# Fitting a minibinder to bleomycin resistance protein

The starting design is a helical minibinder of 94 residues that rests mainly on its first two helices against its target, a bacterial bleomycin resistance protein. All structures and effects described here are computed, not measured.

Target sequence: MDVEDLAQLLHETAEHHGSFEAIAPPHDWWDWYAAYMRARESGSPPDDASAAAGRYMAEVKHVVVSPV

Starting design: MSLNALKELMKFAADILDKKGIDSSKDGPKFLINIKKTIATLRKKGLSLSKSNVKRYFDKAIGDDPELKKISDSDAFRLARKVVRFLEEAKKNS

Predicted structure:
């Protein structure tokens, strides 16, 4: 990954994090970003990477969206 | 690429903003994006990663952003060096 690819990925990540942030309690943004970006680099498409980041936040960081 | 390495880089950027009283949840990603654009520009132009070069092209990248304009040349340089180290580590592990 070069520096130009990383900047583009960060921009994309910020856009998708906006949807998570709208429904999530307060959290450390770098946790979601890192999980999303790792999934994208591993070849996951954007929707799957968002799902992976959400699972990481819920299971590892204990940040849960969708209150009952 | 290491999840922890990504988190440490982003947290490093967030900590710089926090010391300036800037909300990193809003401006942290933008700070990091513009530093990476700055590095890309310096590499494309064949310019060294110096404090003055980083500040010059970081200021161009951020335009009139009221929060990112608060970032000192020293802090922009520190993040730029951290980003370069991160990219070098990522290449070694690929």
């Amino acid at each position: 990954m070069d520096v130009e690819d990383l900047a583009q990925l960060l921009h994309e990540t910020a856009e998708h994090h906006g949807s998570f942030e709208a429904i999530a309690p307060p959290h450390d943004w770098w946790d979601w970003y890192a999980a999303y970006m790792r999934a994208r680099e591993s070849g996951s498409p954007p929707d799957d990477a968002s799902a992976a980041a959400g699972r990481y936040m819920a299971e590892v960081k204990h940040v849960v969206v969708s209150p009952v | 690429m290491s999840l922890n390495a990504l988190k440490e880089l982003m947290k490093f950027a967030a900590d710089i903003l926090d010391k300036k009283g800037i909300d990193s949840s809003k401006d942290g990603p933008k700070f990091l994006i513009n530093i990476k654009k700055t590095i890309a520009t310096l590499r494309k132009k064949g310019l060294s990663l110096s404090k003055s070069n980083v500040k010059r092209y970081f200021d161009k990248a951020i335009g009139d952003d009221p929060e990112l304009k608060k970032i000192s040349d020293s802090d922009a340089f520190r993040l730029a060096r951290k980003v370069v180290r991160f990219l070098e580590e990522a290449k070694k592990n690929s």

The binder's helix 1 lays L3, L6, M10 and A14 along the target's W29 to R38 stretch, while binder K7 forms a salt bridge with target D31. Helix 2 runs from target W29 across to a helix bearing target V3, L6, A7 and L10, where binder F86 and L87 join from helix 4. Each round makes replacements in the best design so far, called the parent sequence.

## Around the target's tryptophans, and out to helix 4

Q: What is the predicted binding consequence of M1->L + M10->L?

A: Improvement. Binder L1 stays against target E41, though without the methionine's backbone hydrogen bond. Binder L10 keeps the aromatic cluster of target W29, W30 and Y33, and trades M37 for A34. A shorter, less flexible hydrophobic side chain may suit that cluster, but the replacements cannot be credited separately. Both enter the parent sequence.

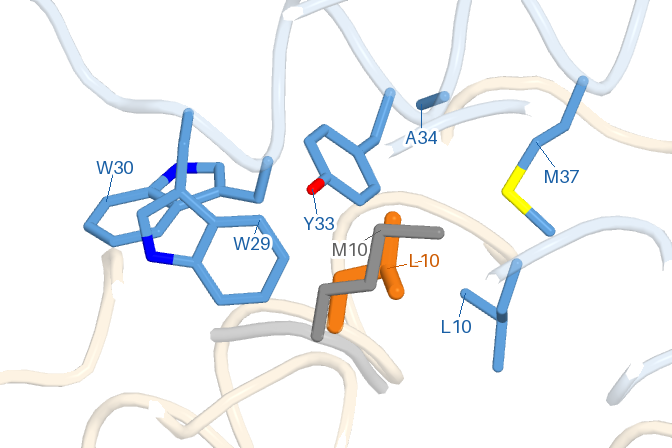
M10->L beside target W29, W30, Y33 and A34, with the old side chain gray, the new one orange and target residues blue. These views use one predicted model apiece and draw its polar contacts as dashes; some don't hold up in repeat predictions, and the text doesn't count them.

Q: Is S24->N a predicted improvement over the parent sequence for binding the target?

A: Yes, an improvement, and it is carried forward. Serine and asparagine both hydrogen bond to target W29, including through the backbone. The amide may offer better geometry, and binder A40 regains a contact with target E4 lost in the previous round, but the cause is unclear.

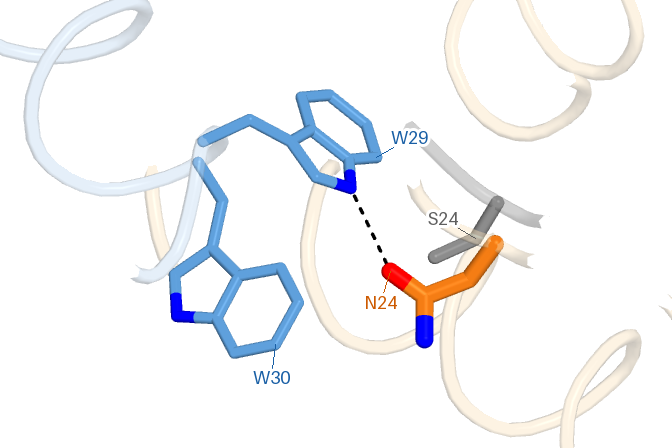
S24->N beside target W29 and W30.

Q: Should I prioritize E89->D when choosing which binders to make?

A: No particular reason; predicted binding is about the same. Neither acid makes a lasting contact with the target from this spot on helix 4. The parent sequence keeps E89.

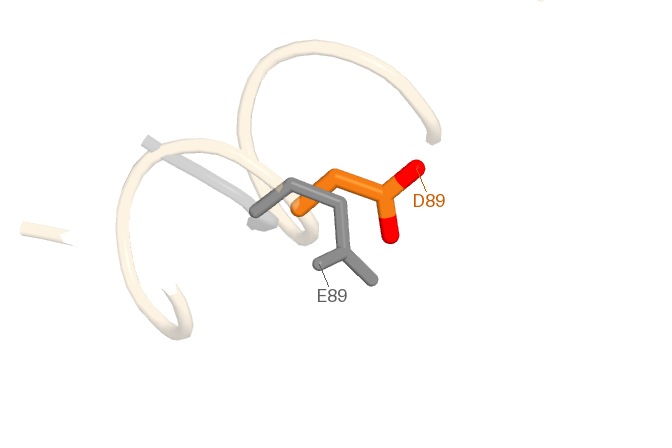
E89->D, with no target residue near enough to draw.

## The salt bridge and the length of helix 2

Q: What verdict describes the modelled effect of K7->H + P29->L on binding?

A: Decline. Binder H7 hydrogen bonds to target D31 and Y56, but the salt bridge is gone, as expected for a shorter, mostly neutral side chain. On helix 2, P29 lay against target W29 and Y33, whereas leucine meets target L10 instead. Binder I33 gains a contact, while A14, I39 and A40 lose some. Either replacement could be responsible, and neither is kept.

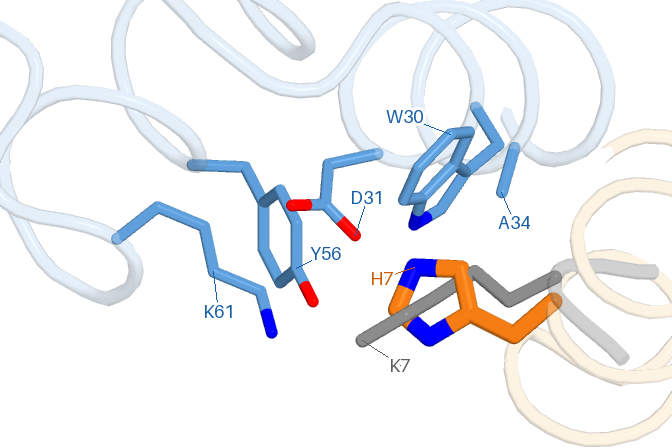
K7->H among target D31, A34, Y56 and K61.

Q: Is L42->I expected to bind better than the parent sequence?

A: No, it's on par. This helix 2 position does not consistently reach the target with either side chain, and the parent sequence stands.

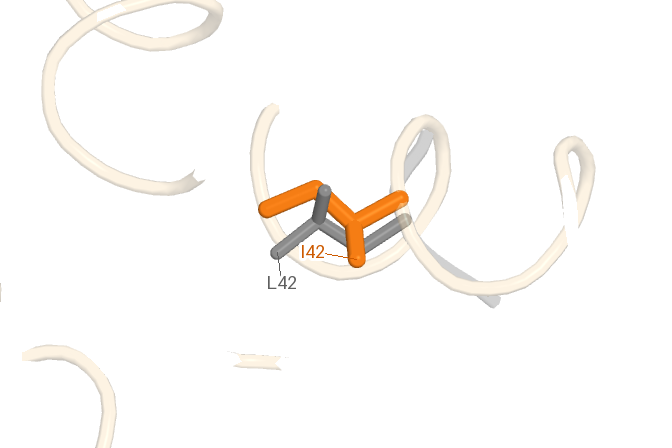
L42->I, with no target residue within drawing distance.

Q: Does K30->I + P66->K deserve priority among binders to make?

A: Not especially; computed binding hardly moves. The binder loses a positive charge on helix 2 and gains one in a loop, but neither site engages the target before or after. The pair is left behind.

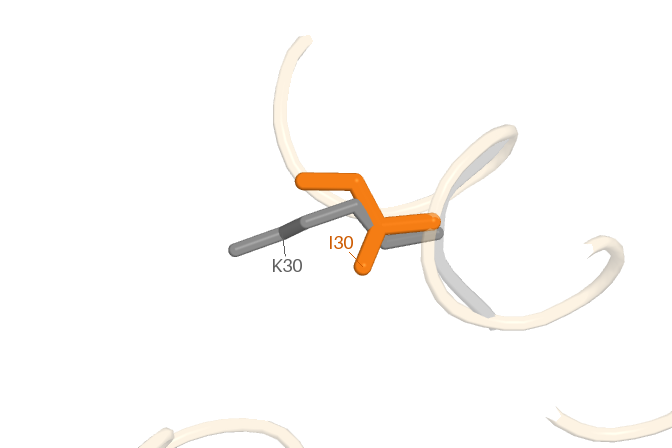
K30->I, too far from the target for any of its residues to appear.

Q: What is K7->Y + I39->Y predicted to do to binding?

A: Decline, and a large one. Binder Y7 leans on target W30, giving up lysine's salt bridge to D31 and hydrogen bond to Y56. Binder Y39 still meets target V3, while its neighbour A40 shifts from target E4 to V3. A lost charge pair again accompanies a setback, though extra bulk on helix 2 could also matter.

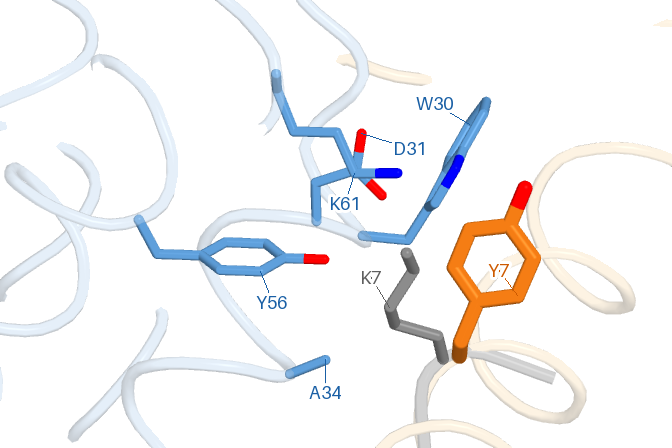
K7->Y among target W30, D31, A34 and Y56.

## The binder's N-terminus and the helices beyond

Q: Does L1->F + L32->I improve on the parent sequence in predicted binding?

A: No, it's a step backward. In the parent sequence, binder L1 touches target M1 and E41; phenylalanine reaches M37 and R38 as well. Binder position 32 meets target L10 with either side chain. These contacts don't explain the decline, a reminder that touching more of the target need not mean fitting it better.

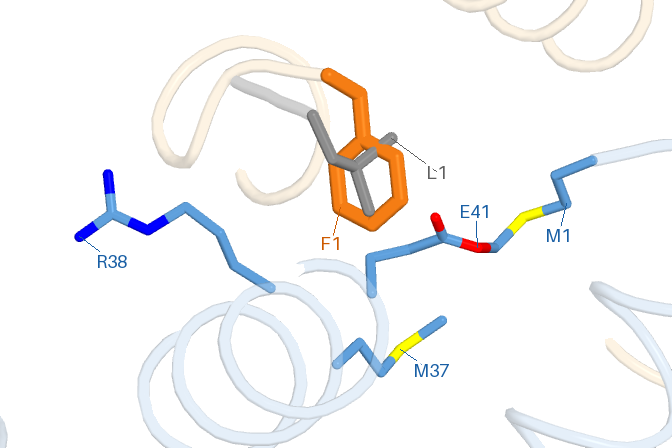
L1->F beside target M1, M37, R38 and E41.

Q: Should L1->N + A14->F go near the front of the queue?

A: No, deprioritize it; predicted binding falls sharply. Binder L1 lay against target M1 and E41, and A14 against target W29 and W30, but the variant cannot be placed reliably on the target. A phenyl ring may not fit where alanine's methyl group meets the tryptophans, though the polar replacement at the terminus could contribute.

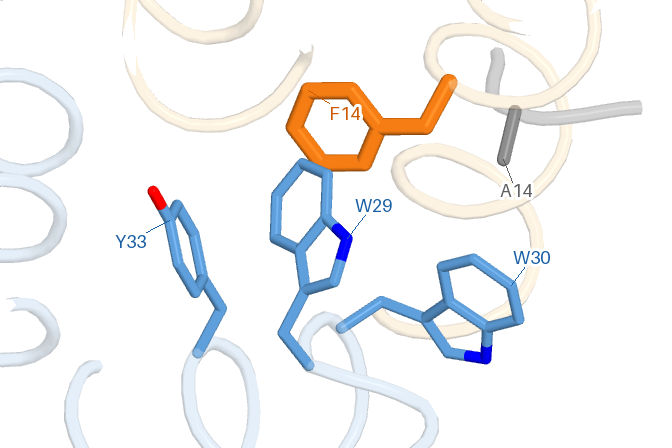
A14->F beside target W29, W30 and Y33.

Q: Which verdict sums up the computed binding effect of L3->D + I33->E?

A: Decline, by a wide margin. Binder L3 nestled among target A34, A35, R38 and Y56; aspartate keeps only R38, forming a salt bridge with it. Binder I33 rested on target L10, whereas glutamate merely grazes L10 and H11. The new charge pair apparently cannot repay the hydrophobic packing lost across the two sites.

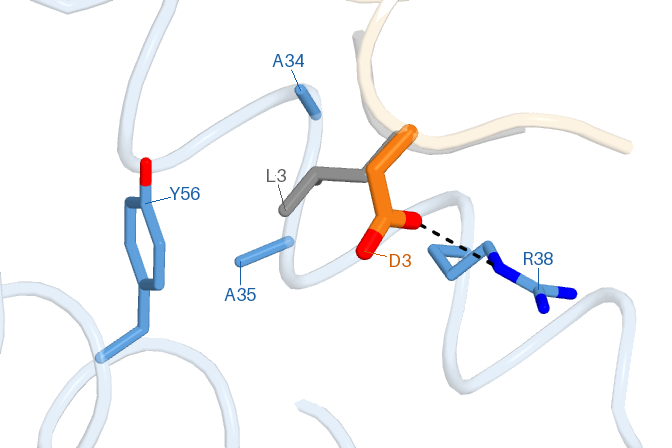
L3->D among target A34, A35, R38 and Y56.

Q: Is D73->A modelled as a better binder than the parent sequence?

A: No, it's about level. Removing this helix 4 charge alters a position with no persistent target contact in either form, and D73 stays.

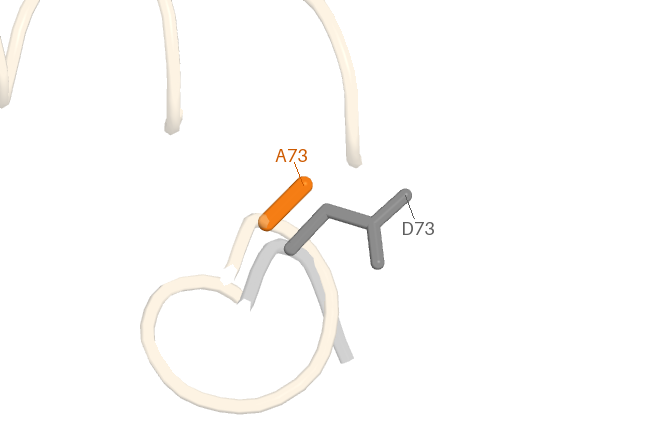
D73->A, with no target residue close enough to show.

## Where helix 1 meets the aromatic cluster

Q: Should I favor L10->M + A14->M when picking binders to make?

A: No, pass it over; expected binding drops steeply. Both binder positions sat against target W29 and W30, and the variant has no dependable bound arrangement from which to read new contacts. The starting design accommodated M10, so crowding at position 14 is the likelier cause, echoing the round with phenylalanine there. Neither round isolates it.

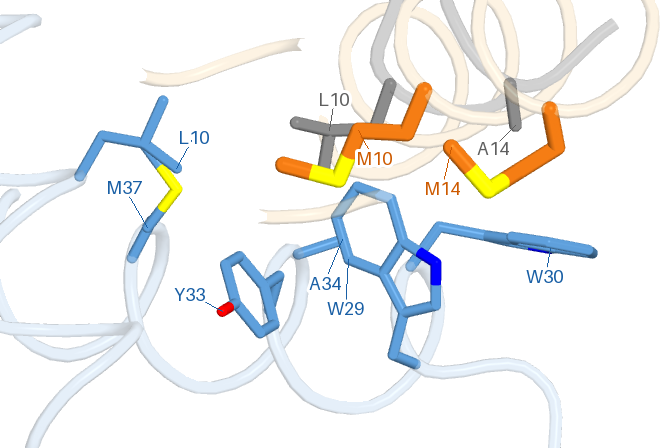
L10->M + A14->M beside target W29, W30, Y33 and A34.

Q: How is binding predicted to respond to A14->S + K91->R?

A: Decline. Binder S14 still sits against target W29 and W30, while position 91 on helix 4 loses a faint brush with target M1. Serine is small, but its hydroxyl may be less suited to the rings than alanine's plain methyl group. With two replacements together, that remains an inference.

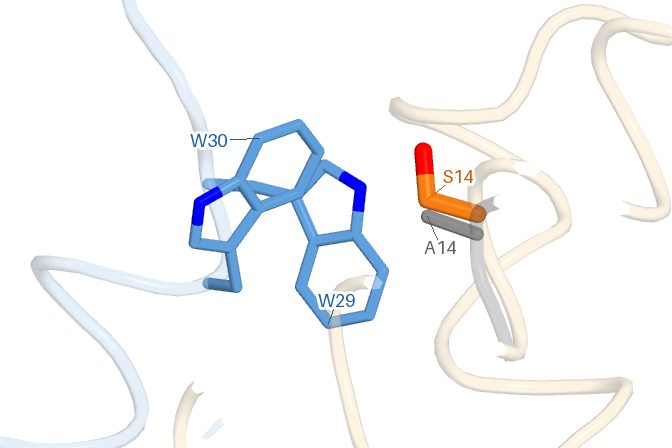
A14->S beside target W29 and W30.

## Across the target's two helical patches

Q: Is R43->K an improvement on the parent sequence in computed binding?

A: No, it's on par. On helix 2, arginine only skims target V3 and lysine makes no sustained contact, so little seems to be at stake. The parent sequence keeps R43.

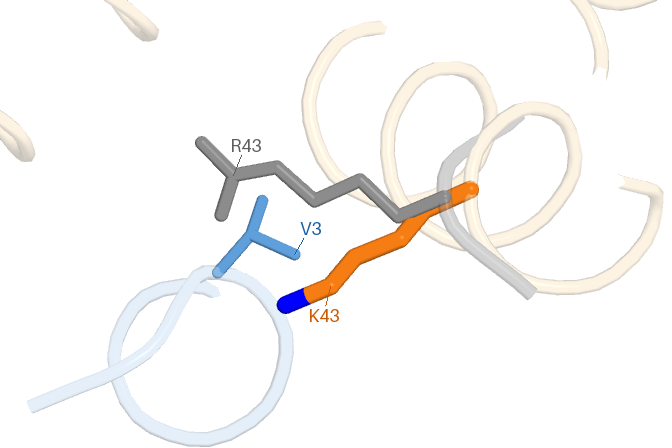
R43->K near target V3.

Q: Should I prioritize K36->L + L42->I?

A: Yes, prioritize it; predicted binding rises greatly, and both replacements join the parent sequence. Since L42->I alone made little difference, K36->L probably supplies the gain. Leucine meets the same target residues as lysine, V3, L6 and A7, and all are nonpolar. It plausibly covers them without the cost of drawing a charged group away from water. The gain comes even though binder L87 loses touch with target L6.

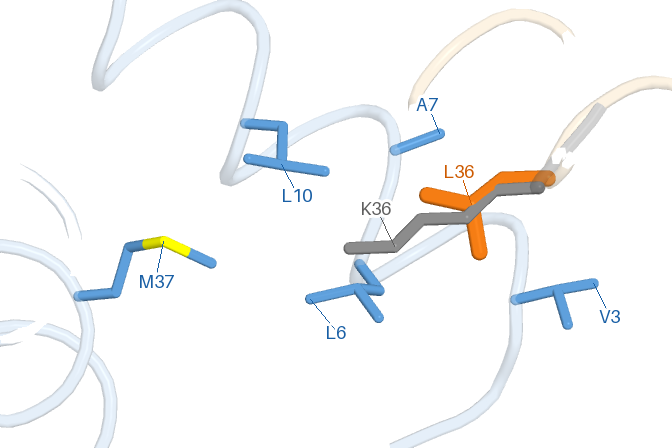
K36->L among target V3, L6, A7 and L10.

Q: What is the prediction for binding with L3->R + L10->S?

A: Decline, a severe one. Binder R3 retains target A34, R38 and Y56 but loses A35, and brings its positive charge close to that of R38. Binder S10 keeps the two tryptophans but no longer reaches target Y33 or A34. Repulsion and thinner hydrophobic packing may both contribute.

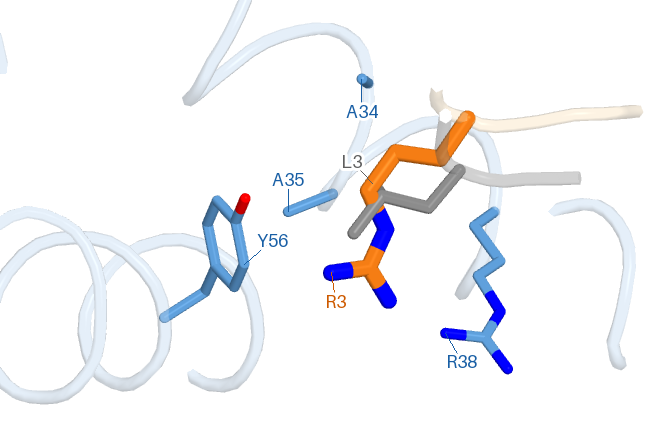
L3->R among target A34, A35, R38 and Y56.

Q: Is L32->F + L36->Y predicted to outdo the parent sequence at binding?

A: No, it's a long step backward. Binder F32 meets target L10, as leucine did. Binder Y36 keeps target L6 but exchanges V3 and A7 for L10, and binder L6, A40 and F86 all lose contacts. Two aromatic rings may be too bulky for helix 2 to settle as before.

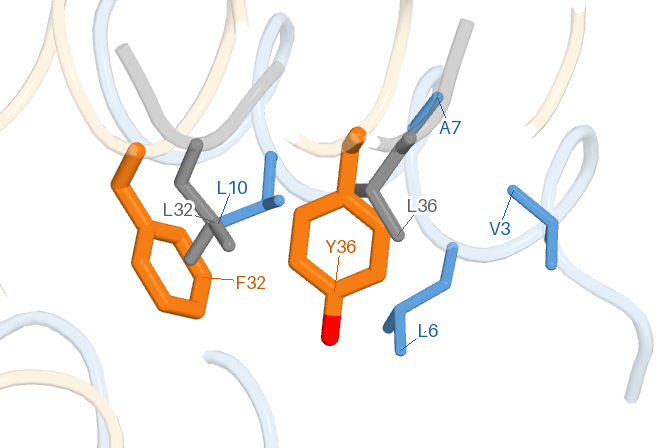
L32->F + L36->Y beside target V3, L6, A7 and L10.

Q: Is K7->R + K11->M worth making ahead of other candidates?

A: No particular reason to; modelled binding is essentially unchanged, and the parent sequence stays. Binder R7 preserves the salt bridge to target D31 but drops the hydrogen bond to Y56. Binder M11 rests on target W30 just as lysine did. Set beside the histidine and tyrosine variants, this suggests that positive charge matters more at position 7 than that hydrogen bond.

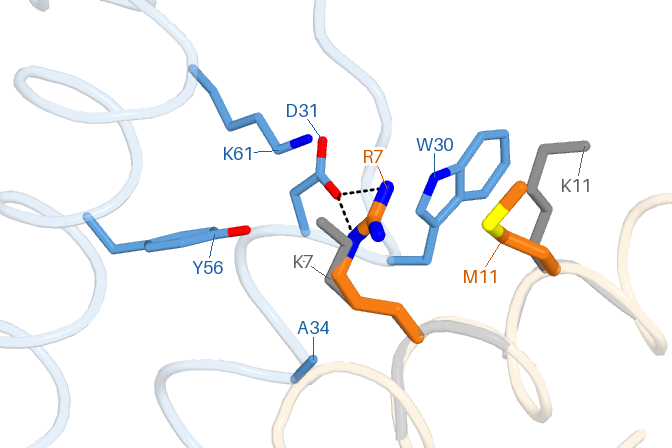
K7->R + K11->M beside target W30, D31, A34 and Y56.

Q: What is the expected binding consequence of L10->N + N24->S?

A: Decline. Binder N10 loses target A34 and sets a polar amide against W29, W30 and Y33. Binder S24 still hydrogen bonds to target W29, but it undoes a replacement that helped on its own, so position 10 cannot take all the blame on this evidence.

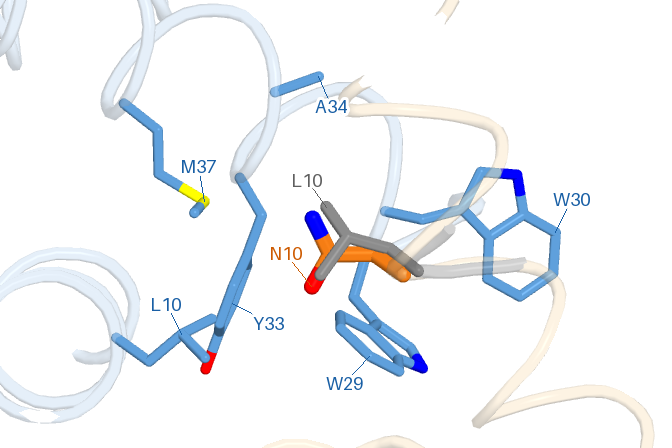
L10->N beside target W29, W30, Y33 and A34.

## The whole interface

The best design carries M1->L + M10->L + S24->N + K36->L + L42->I. It is predicted to bind far better than the starting design, and its interface is modelled with confidence.

Final design: LSLNALKELLKFAADILDKKGIDNSKDGPKFLINILKTIATIRKKGLSLSKSNVKRYFDKAIGDDPELKKISDSDAFRLARKVVRFLEEAKKNS

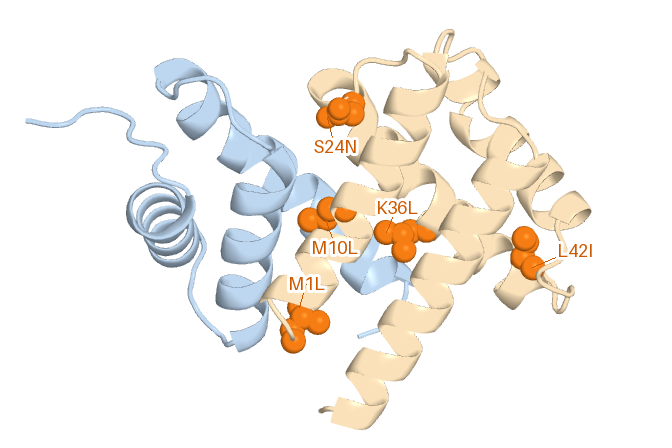
The final complex, with the target pale blue, the binder pale orange and side chains that differ from the start as orange spheres.

On the binder's helix 1, the predictions favor leucine at position 3, against target A34, A35, R38 and Y56, and leucine at position 10, against the aromatic cluster. They favor a small, nonpolar alanine at position 14 and a positive lysine or arginine at position 7 to pair with target D31. On helix 2, they favor asparagine at position 24 beside target W29, aliphatic side chains at 32 and 33 against target L10, and especially leucine at 36 over target V3, L6 and A7. The evidence is cleanest for binder positions 24 and 36, since the other preferences come from paired replacements.

The same predictions argue against charged or polar groups at binder positions 3, 10 and 33, bulk at 14, aromatic rings at 32 and 36 together, and loss of the positive charge at 7. Replacements away from the interface change little. What they favor overall is modestly sized hydrophobic side chains on this target's nonpolar patches, with the salt bridge to D31 and the hydrogen bonds to W29 kept intact.